Biochemist: Which surface of the target does the binder cover? The target is a putative endonuclease from Marinoscillum furvescens: MKGGYVYIITNKNNTVLYTGVTSNLYARINQHRDGVNPGFTKRYNCKKLVYWEFLETITSAIHREKRLKKYTRLMKENLINQMNPEWDDLYDSIEEMQ

The binder is a nanobody, numbered sequentially along its chain, and starts as: QVQLVESGGGLVQAGGSLRLSCAASGYTSGIFAMGWFRQAPGKEREGVAAMNSVTGSILYADSVKGRFTISRDKGKNTVYLQMDSLKPEDTATYYCAAFARDSSGRYRFHWGQGTQVTVSS

Predicted structure:
């Protein structure tokens, strides 16, 4: 199935949030977990997937990601709490999306 | 424990229609997404259609666009797959899947047992 994914990852202590967009969620989260990409998520050890959603096109997902990047911390927490109130790592659950 | 109950599979001639349904129960919070996957003998499981309850977005595999329609009951966690203009290539076991919080508190994909769809030429 084609489309786009918007996601939020965090560090172990839930203190740093990163919002991203991808056409392949499982592959992108594996890259974050492996720490192979330079940048913010490697620097702050953001490996825990706490939120995701899909949209009909990658273009719509990019627009959604831009909106989410403007959210305050509280707004992102509210969004996460709707889906994942325990802030569990959702990585294992997305493997079956392949 | 989350339970997915599928129905509606069967044998149909090419060009015919079937309607699959899947009812979900046993979740501790809402179901965030539901969808349909299929697997033919000797082939990998593939996604067919999905509906996101949070965003309202619907996704279809290119092979079924225009022929299959996913929908859901108002106010219930039951999804349907209306399959029109069926082809022999649609022959597969069809699985319902839901992304939902289980009794242990973790979000997981939950799978039904599958229902057979066979399309004869």
């Amino acid at each position: 199935m084609k489309g786009g994914y918007v996601y939020i990852i965090t560090n172990k202590n839930n203190t740093v949030l990163y919002t991203g967009v991808t056409s392949n969620l499982y592959a992108r989260i594996n890259q974050h977990r492996d720490g192979v990409n330079p940048g913010f998520t490697k620097r702050y050890n953001c490996k825990k997937l706490v939120y995701w959603e899909f949209l009909e096109t990658i273009t719509s997902a990019i627009h959604r990601e831009k909106r989410l990047k403007k959210y305050t911390r509280l707004m992102k927490e509210n969004l996460i709490n709707q889906m994942n109130p325990e802030w569990d790592d959702l990585y294992d659950s997305i493997e079956e999306m392949q | 424990q989350v339970q997915l109950v599928e129905s509606g599979g069967g044998l149909v001639q090419a060009g015919g229609s079937l309607r699959l349904s899947c009812a979900a129960s046993g979740y501790t919070s809402g179901i965030f997404a539901m969808g349909w996957f299929r697997q033919a003998p000797g082939k990998e499981r593939e996604g067919v259609a999905a509906m996101n309850s949070v965003t309202g977005s619907i996704l279809y595999a290119d092979s079924v666009k225009g022929r299959f329609t996913i929908s859901r009951d108002k106010g219930k966690n039951t999804v349907y797959l209306q399959m029109d203009s069926l082809k022999p290539e649609d022959t597969a076991t069809y699985y319902c899947a839901a992304f939902a919080r289980d009794s242990s508190g973790r979000y997981r994909f939950h799978w039904g047992q599958g229902t057979q769809v066979t399309v004869s030429s």

Structural biologist: It covers the target's N-terminus, a strand bearing Trp52 and Phe54, and the helices and loop running from Met83 to Met97. All structures and effects on binding here are computed, not measured. Each candidate is compared with its parent, the best design up to that point.

Biochemist: What does serine in place of the binder's Ala50, in CDR2, do?

Structural biologist: It is predicted to weaken binding. Alanine sits against the target's Met1 and Phe54, where a hydroxyl may be unwelcome. The candidate cannot be placed reliably, so that is an inference.

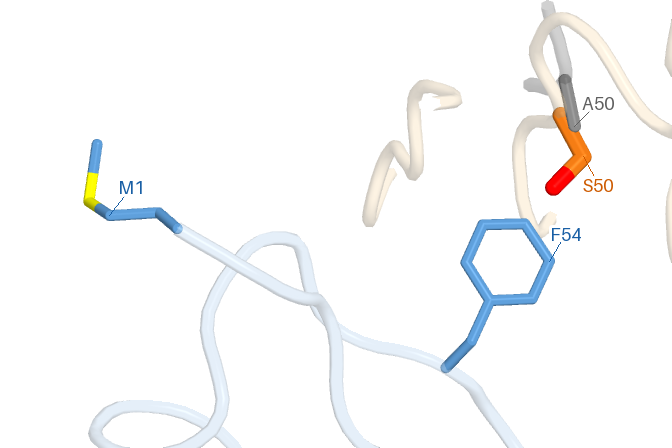
Serine in place of Ala50 near target Met1 and Phe54, with the old side chain gray, the new one orange and target residues blue. Throughout, dashed lines are the polar contacts of just the one model drawn; only those that persist from model to model count as bonds in the text.

Biochemist: And aspartate in place of Leu59, also in CDR2?

Structural biologist: A weaker binder is expected, again with an uncertain pose. Leucine touches the target's Met1, Phe54 and Glu56, so aspartate would presumably bring negative charge against greasy side chains and another acid.

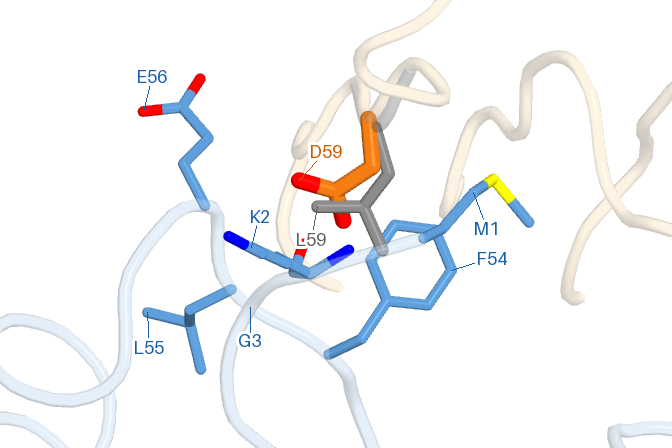
Aspartate in place of Leu59, overlaid on the parent's pose, near target Met1, Phe54 and Glu56.

Biochemist: What about leucine in place of Phe32, in CDR1?

Structural biologist: That is predicted to be harmful. The phenyl ring rests on the target's Met83, and leucine may cover it less well, though no dependable pose emerges.

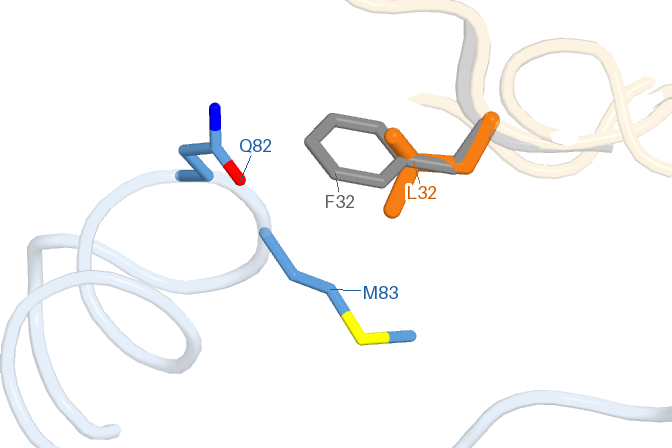
Leucine in place of Phe32, beside target Gln82 and Met83.

Biochemist: Suppose we combine asparagine in place of Phe32, phenylalanine in place of Asn52 and leucine in place of Phe99?

Structural biologist: Together they are predicted to weaken binding. In the parent, Phe32 meets target Met83, Asn52 meets target Phe54, and CDR3's Phe99 meets target Trp52, Met83, Leu90 and Ser93. The new arrangement is uncertain, and no single change can be blamed.

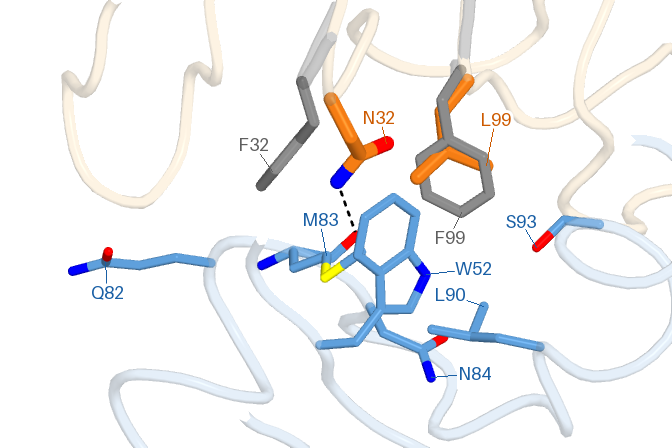
Asparagine in place of Phe32 and leucine in place of Phe99, near target Trp52, Met83, Leu90 and Ser93.

Biochemist: How does tryptophan in place of Phe32 fare?

Structural biologist: It is expected to be a much stronger binder, and becomes the parent. Where phenylalanine reached only Met83, the indole also contacts the target's Tyr51, Trp52, Asn84 and Leu90, and hydrogen-bonds to the Trp52 backbone. It seems to fill a largely hydrophobic hollow while supplying a hydrogen-bond donor. Some CDR3 contacts shift too.

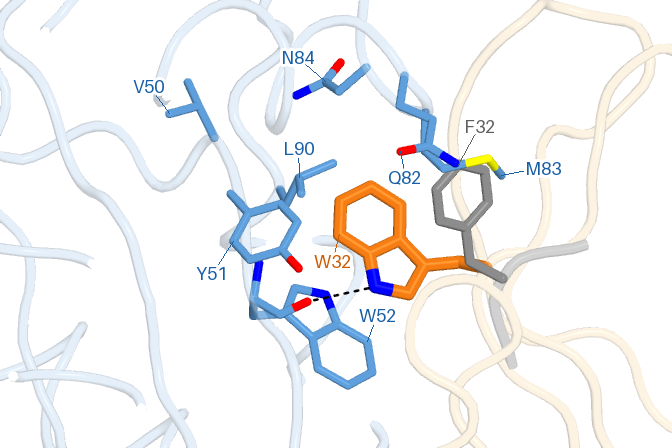
Tryptophan in place of Phe32, among target Tyr51, Trp52, Met83, Asn84 and Leu90.

Biochemist: And proline in place of Arg108, in CDR3?

Structural biologist: Very harmful, by prediction, with no trustworthy pose. Arginine only grazes target Ser93, so lost contacts hardly explain it. Proline restricts the backbone and may distort the loop.

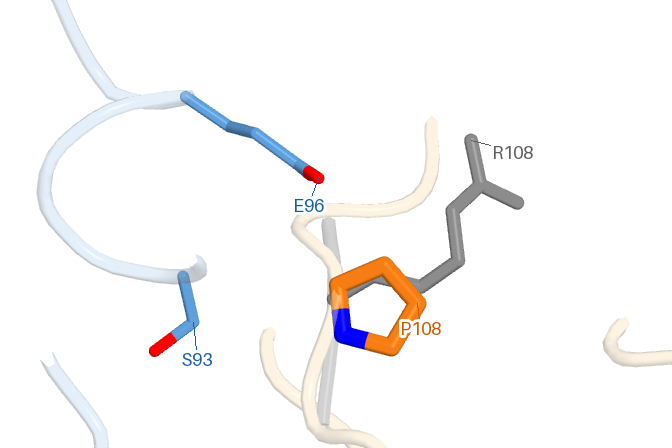
Proline in place of Arg108, near target Ser93 and Glu96.

Biochemist: What about serine in place of Gly30, threonine in place of Ile58 and methionine in place of Leu59?

Structural biologist: The set is predicted to strengthen binding, and all three carry forward. Leu59 touches only target Phe54 in this parent, whereas flexible methionine also reaches Met1, Gly3 and Tyr5. Positions 30 and 58 stay on the fringe. The wider packing could explain the gain, but no change is isolated.

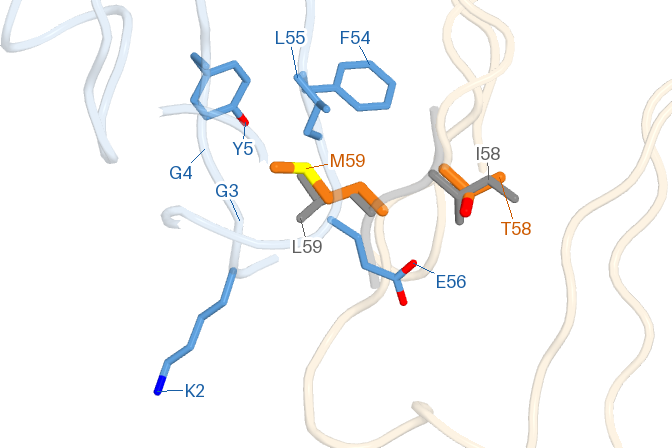
Methionine in place of Leu59 and threonine in place of Ile58, near target Gly3, Tyr5, Phe54 and Glu56.

Biochemist: What happens with tryptophan in place of Phe99?

Structural biologist: It is predicted to weaken binding sharply. Either ring contacts the target's Trp52, Ser93 and Ile94. However, binder Trp32 loses target Asn84 and Leu90, and binder Tyr107 loses its backbone hydrogen bond to Ser93. The extra bulk probably displaces its neighbours.

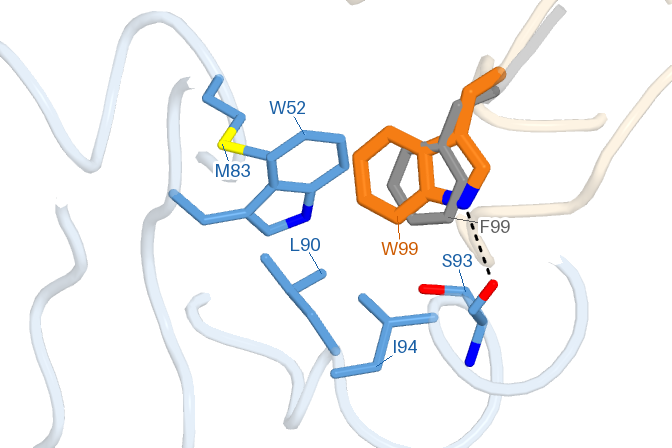
Tryptophan in place of Phe99, near target Trp52, Ser93 and Ile94.

Biochemist: And tyrosine in place of Trp32?

Structural biologist: Expect a much weaker binder. Its pose is unresolved, but a phenol probably cannot reproduce both the indole's broad packing and its bond to the target's Trp52 backbone.

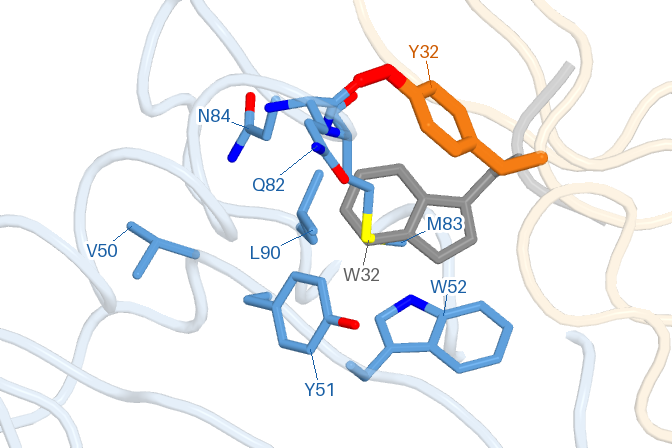
Tyrosine in place of Trp32, near target Tyr51, Trp52, Met83 and Leu90.

Biochemist: What about histidine in place of Trp32?

Structural biologist: This too is predicted to be very harmful. Histidine keeps that hydrogen bond and still touches target Trp52 and Met83, but loses Tyr51, Asn84 and Leu90. The bond apparently needs the larger ring's packing alongside it.

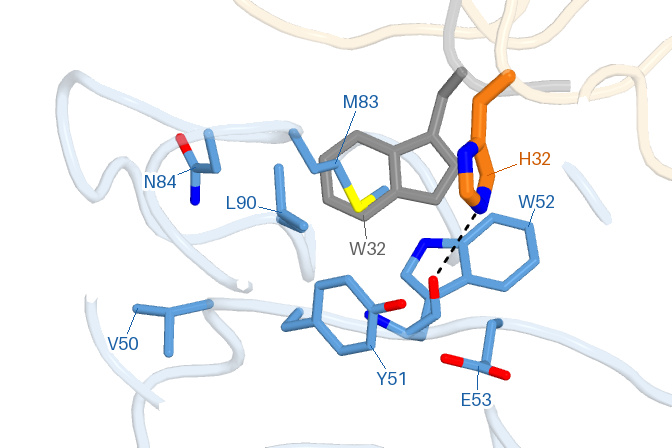
Histidine in place of Trp32, near target Tyr51, Trp52, Met83 and Leu90.

Biochemist: How about tyrosine in place of Thr58, histidine in place of Phe99 and serine in place of Tyr107?

Structural biologist: That candidate is expected to be a far weaker binder. Position 58 remains peripheral. His99 keeps target Ser93 but loses Trp52 and Ile94. Ser107 gives up tyrosine's packing against target Leu90 and its hydrogen bonds with Met83 and Ser93. Either CDR3 loss could matter.

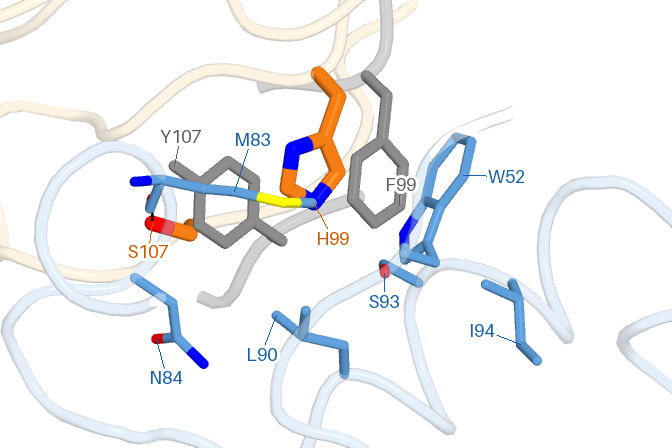
Serine in place of Tyr107 and histidine in place of Phe99, near target Trp52, Met83, Leu90 and Ser93.

Biochemist: And glutamine in place of Phe109, in CDR3?

Structural biologist: It is predicted to weaken binding. Like phenylalanine, glutamine lies against the target's Glu96 and Met97, and it adds a backbone hydrogen bond to Glu96. The contacts don't explain the decline, though a nonpolar ring may suit methionine better.

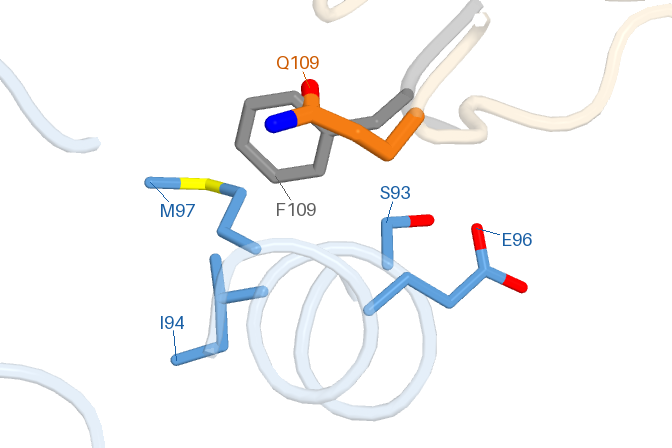
Glutamine in place of Phe109, beside target Glu96 and Met97.

Biochemist: What does histidine in place of Thr58 do?

Structural biologist: It is predicted to be harmless, with no real gain, so threonine stays. A glancing approach to target Phe54, Leu55 and Glu56 becomes a backbone-to-backbone hydrogen bond with Glu56, which needs no particular side chain.

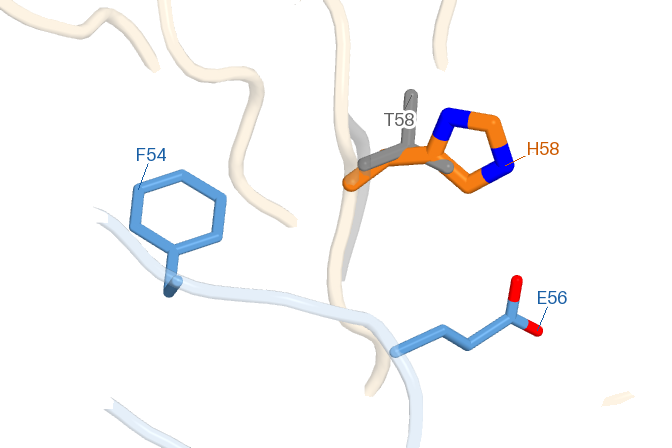
Histidine in place of Thr58, near target Phe54 and Glu56.

Biochemist: And isoleucine in place of Phe99?

Structural biologist: The change is predicted to be helpful, and joins the parent. Isoleucine keeps target Trp52 and Ser93 and trades Ile94 for Met97. Binder Ser30 and Tyr107 now pack against Met83, although Tyr107's bond to Ser93 and Met59's contact with Gly3 go. A compact hydrophobe may let its neighbours settle closer.

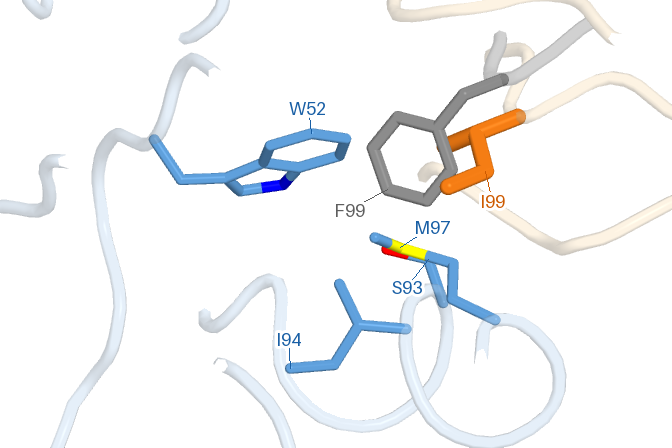
Isoleucine in place of Phe99, near target Trp52, Ser93, Ile94 and Met97.

Biochemist: What about threonine in place of the binder's Val54, in CDR2?

Structural biologist: Predicted binding is about unchanged, and valine stays. Valine touches target Tyr51 and Met83, while similarly shaped threonine keeps only Met83. The Tyr51 contact seems dispensable here.

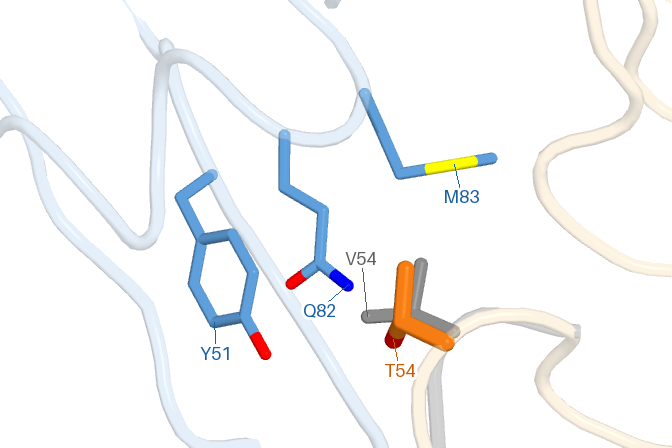
Threonine in place of binder Val54, near target Tyr51 and Met83.

Biochemist: How does isoleucine in place of Trp32 fare?

Structural biologist: It is predicted to weaken binding greatly. Isoleucine retains target Met83 and Leu90 but loses Tyr51, Trp52 and Asn84, and its side chain cannot hydrogen-bond. A new salt bridge from binder Arg108 to target Asp92 evidently does not compensate.

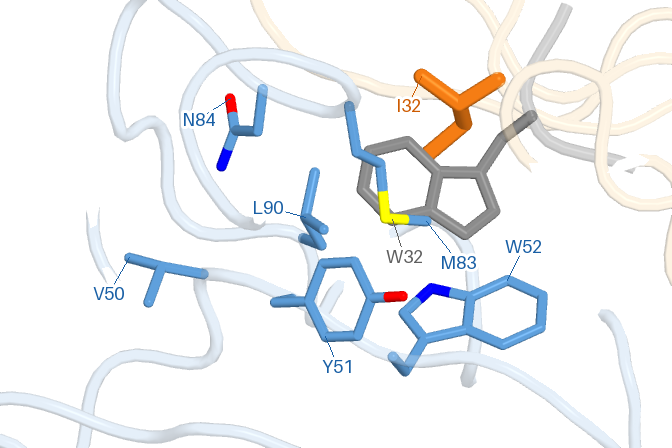
Isoleucine in place of Trp32, near target Tyr51, Trp52, Met83 and Leu90.

Biochemist: And serine in place of Ala50, aspartate in place of Thr58 and lysine in place of Arg101?

Structural biologist: A much weaker binder is expected. Ser50 drops alanine's contacts with target Met1 and Phe54, Asp58 lies near the like-charged target Glu56, and CDR3's Lys101 preserves arginine's salt bridge to target Asp88. Serine was predicted to be harmful alone in the starting design, making it a suspect, but the others may contribute.

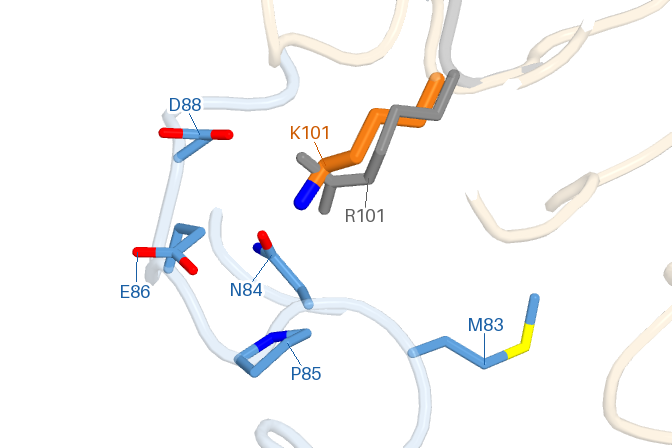
Lysine in place of Arg101, near target Glu86 and Asp88.

Biochemist: Which design comes out best overall?

Structural biologist: The one carrying Ser30, Trp32, Thr58, Met59 and Ile99. It has a confidently modelled interface and is expected to be a far stronger binder than the start: QVQLVESGGGLVQAGGSLRLSCAASGYTSSIWAMGWFRQAPGKEREGVAAMNSVTGSTMYADSVKGRFTISRDKGKNTVYLQMDSLKPEDTATYYCAAIARDSSGRYRFHWGQGTQVTVSS

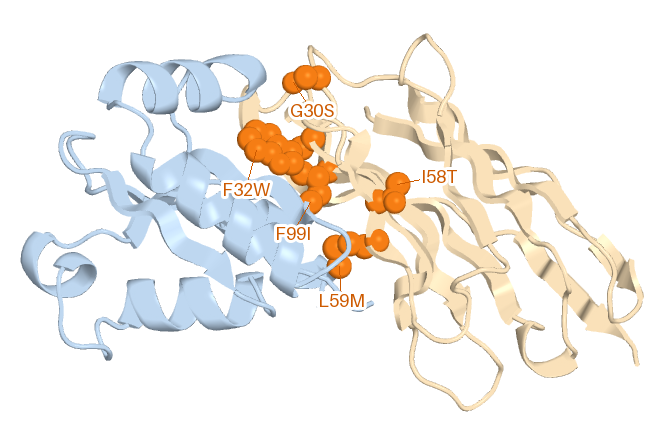
The final complex, with the target pale blue, the binder pale orange and side chains that differ from the start as orange spheres.

Biochemist: So what does this target want from a binder?

Structural biologist: Above all, the predictions favor tryptophan at binder position 32, packed among target Tyr51, Trp52, Met83 and Leu90 and bonded to the Trp52 backbone. Beside it, they favor compact isoleucine at 99. Target Met1 and Phe54 appear to suit nonpolar partners, alanine at 50 and methionine at 59. In CDR3, the best design keeps Tyr107 against Met83 and Leu90, and Phe109 against Glu96 and Met97. Its Arg101 and Arg106 pair with target Asp88, and its Asp62 with target Lys2, though no candidate tests these salt bridges alone. Binder positions 54 and 58 tolerate threonine and histidine, respectively.

The predictions argue against smaller residues at 32, tryptophan at 99, serine at 50, aspartate at 59, proline at 108 and glutamine at 109. They favor well-fitted hydrophobic packing, which an extra hydrogen bond or salt bridge does not seem to replace.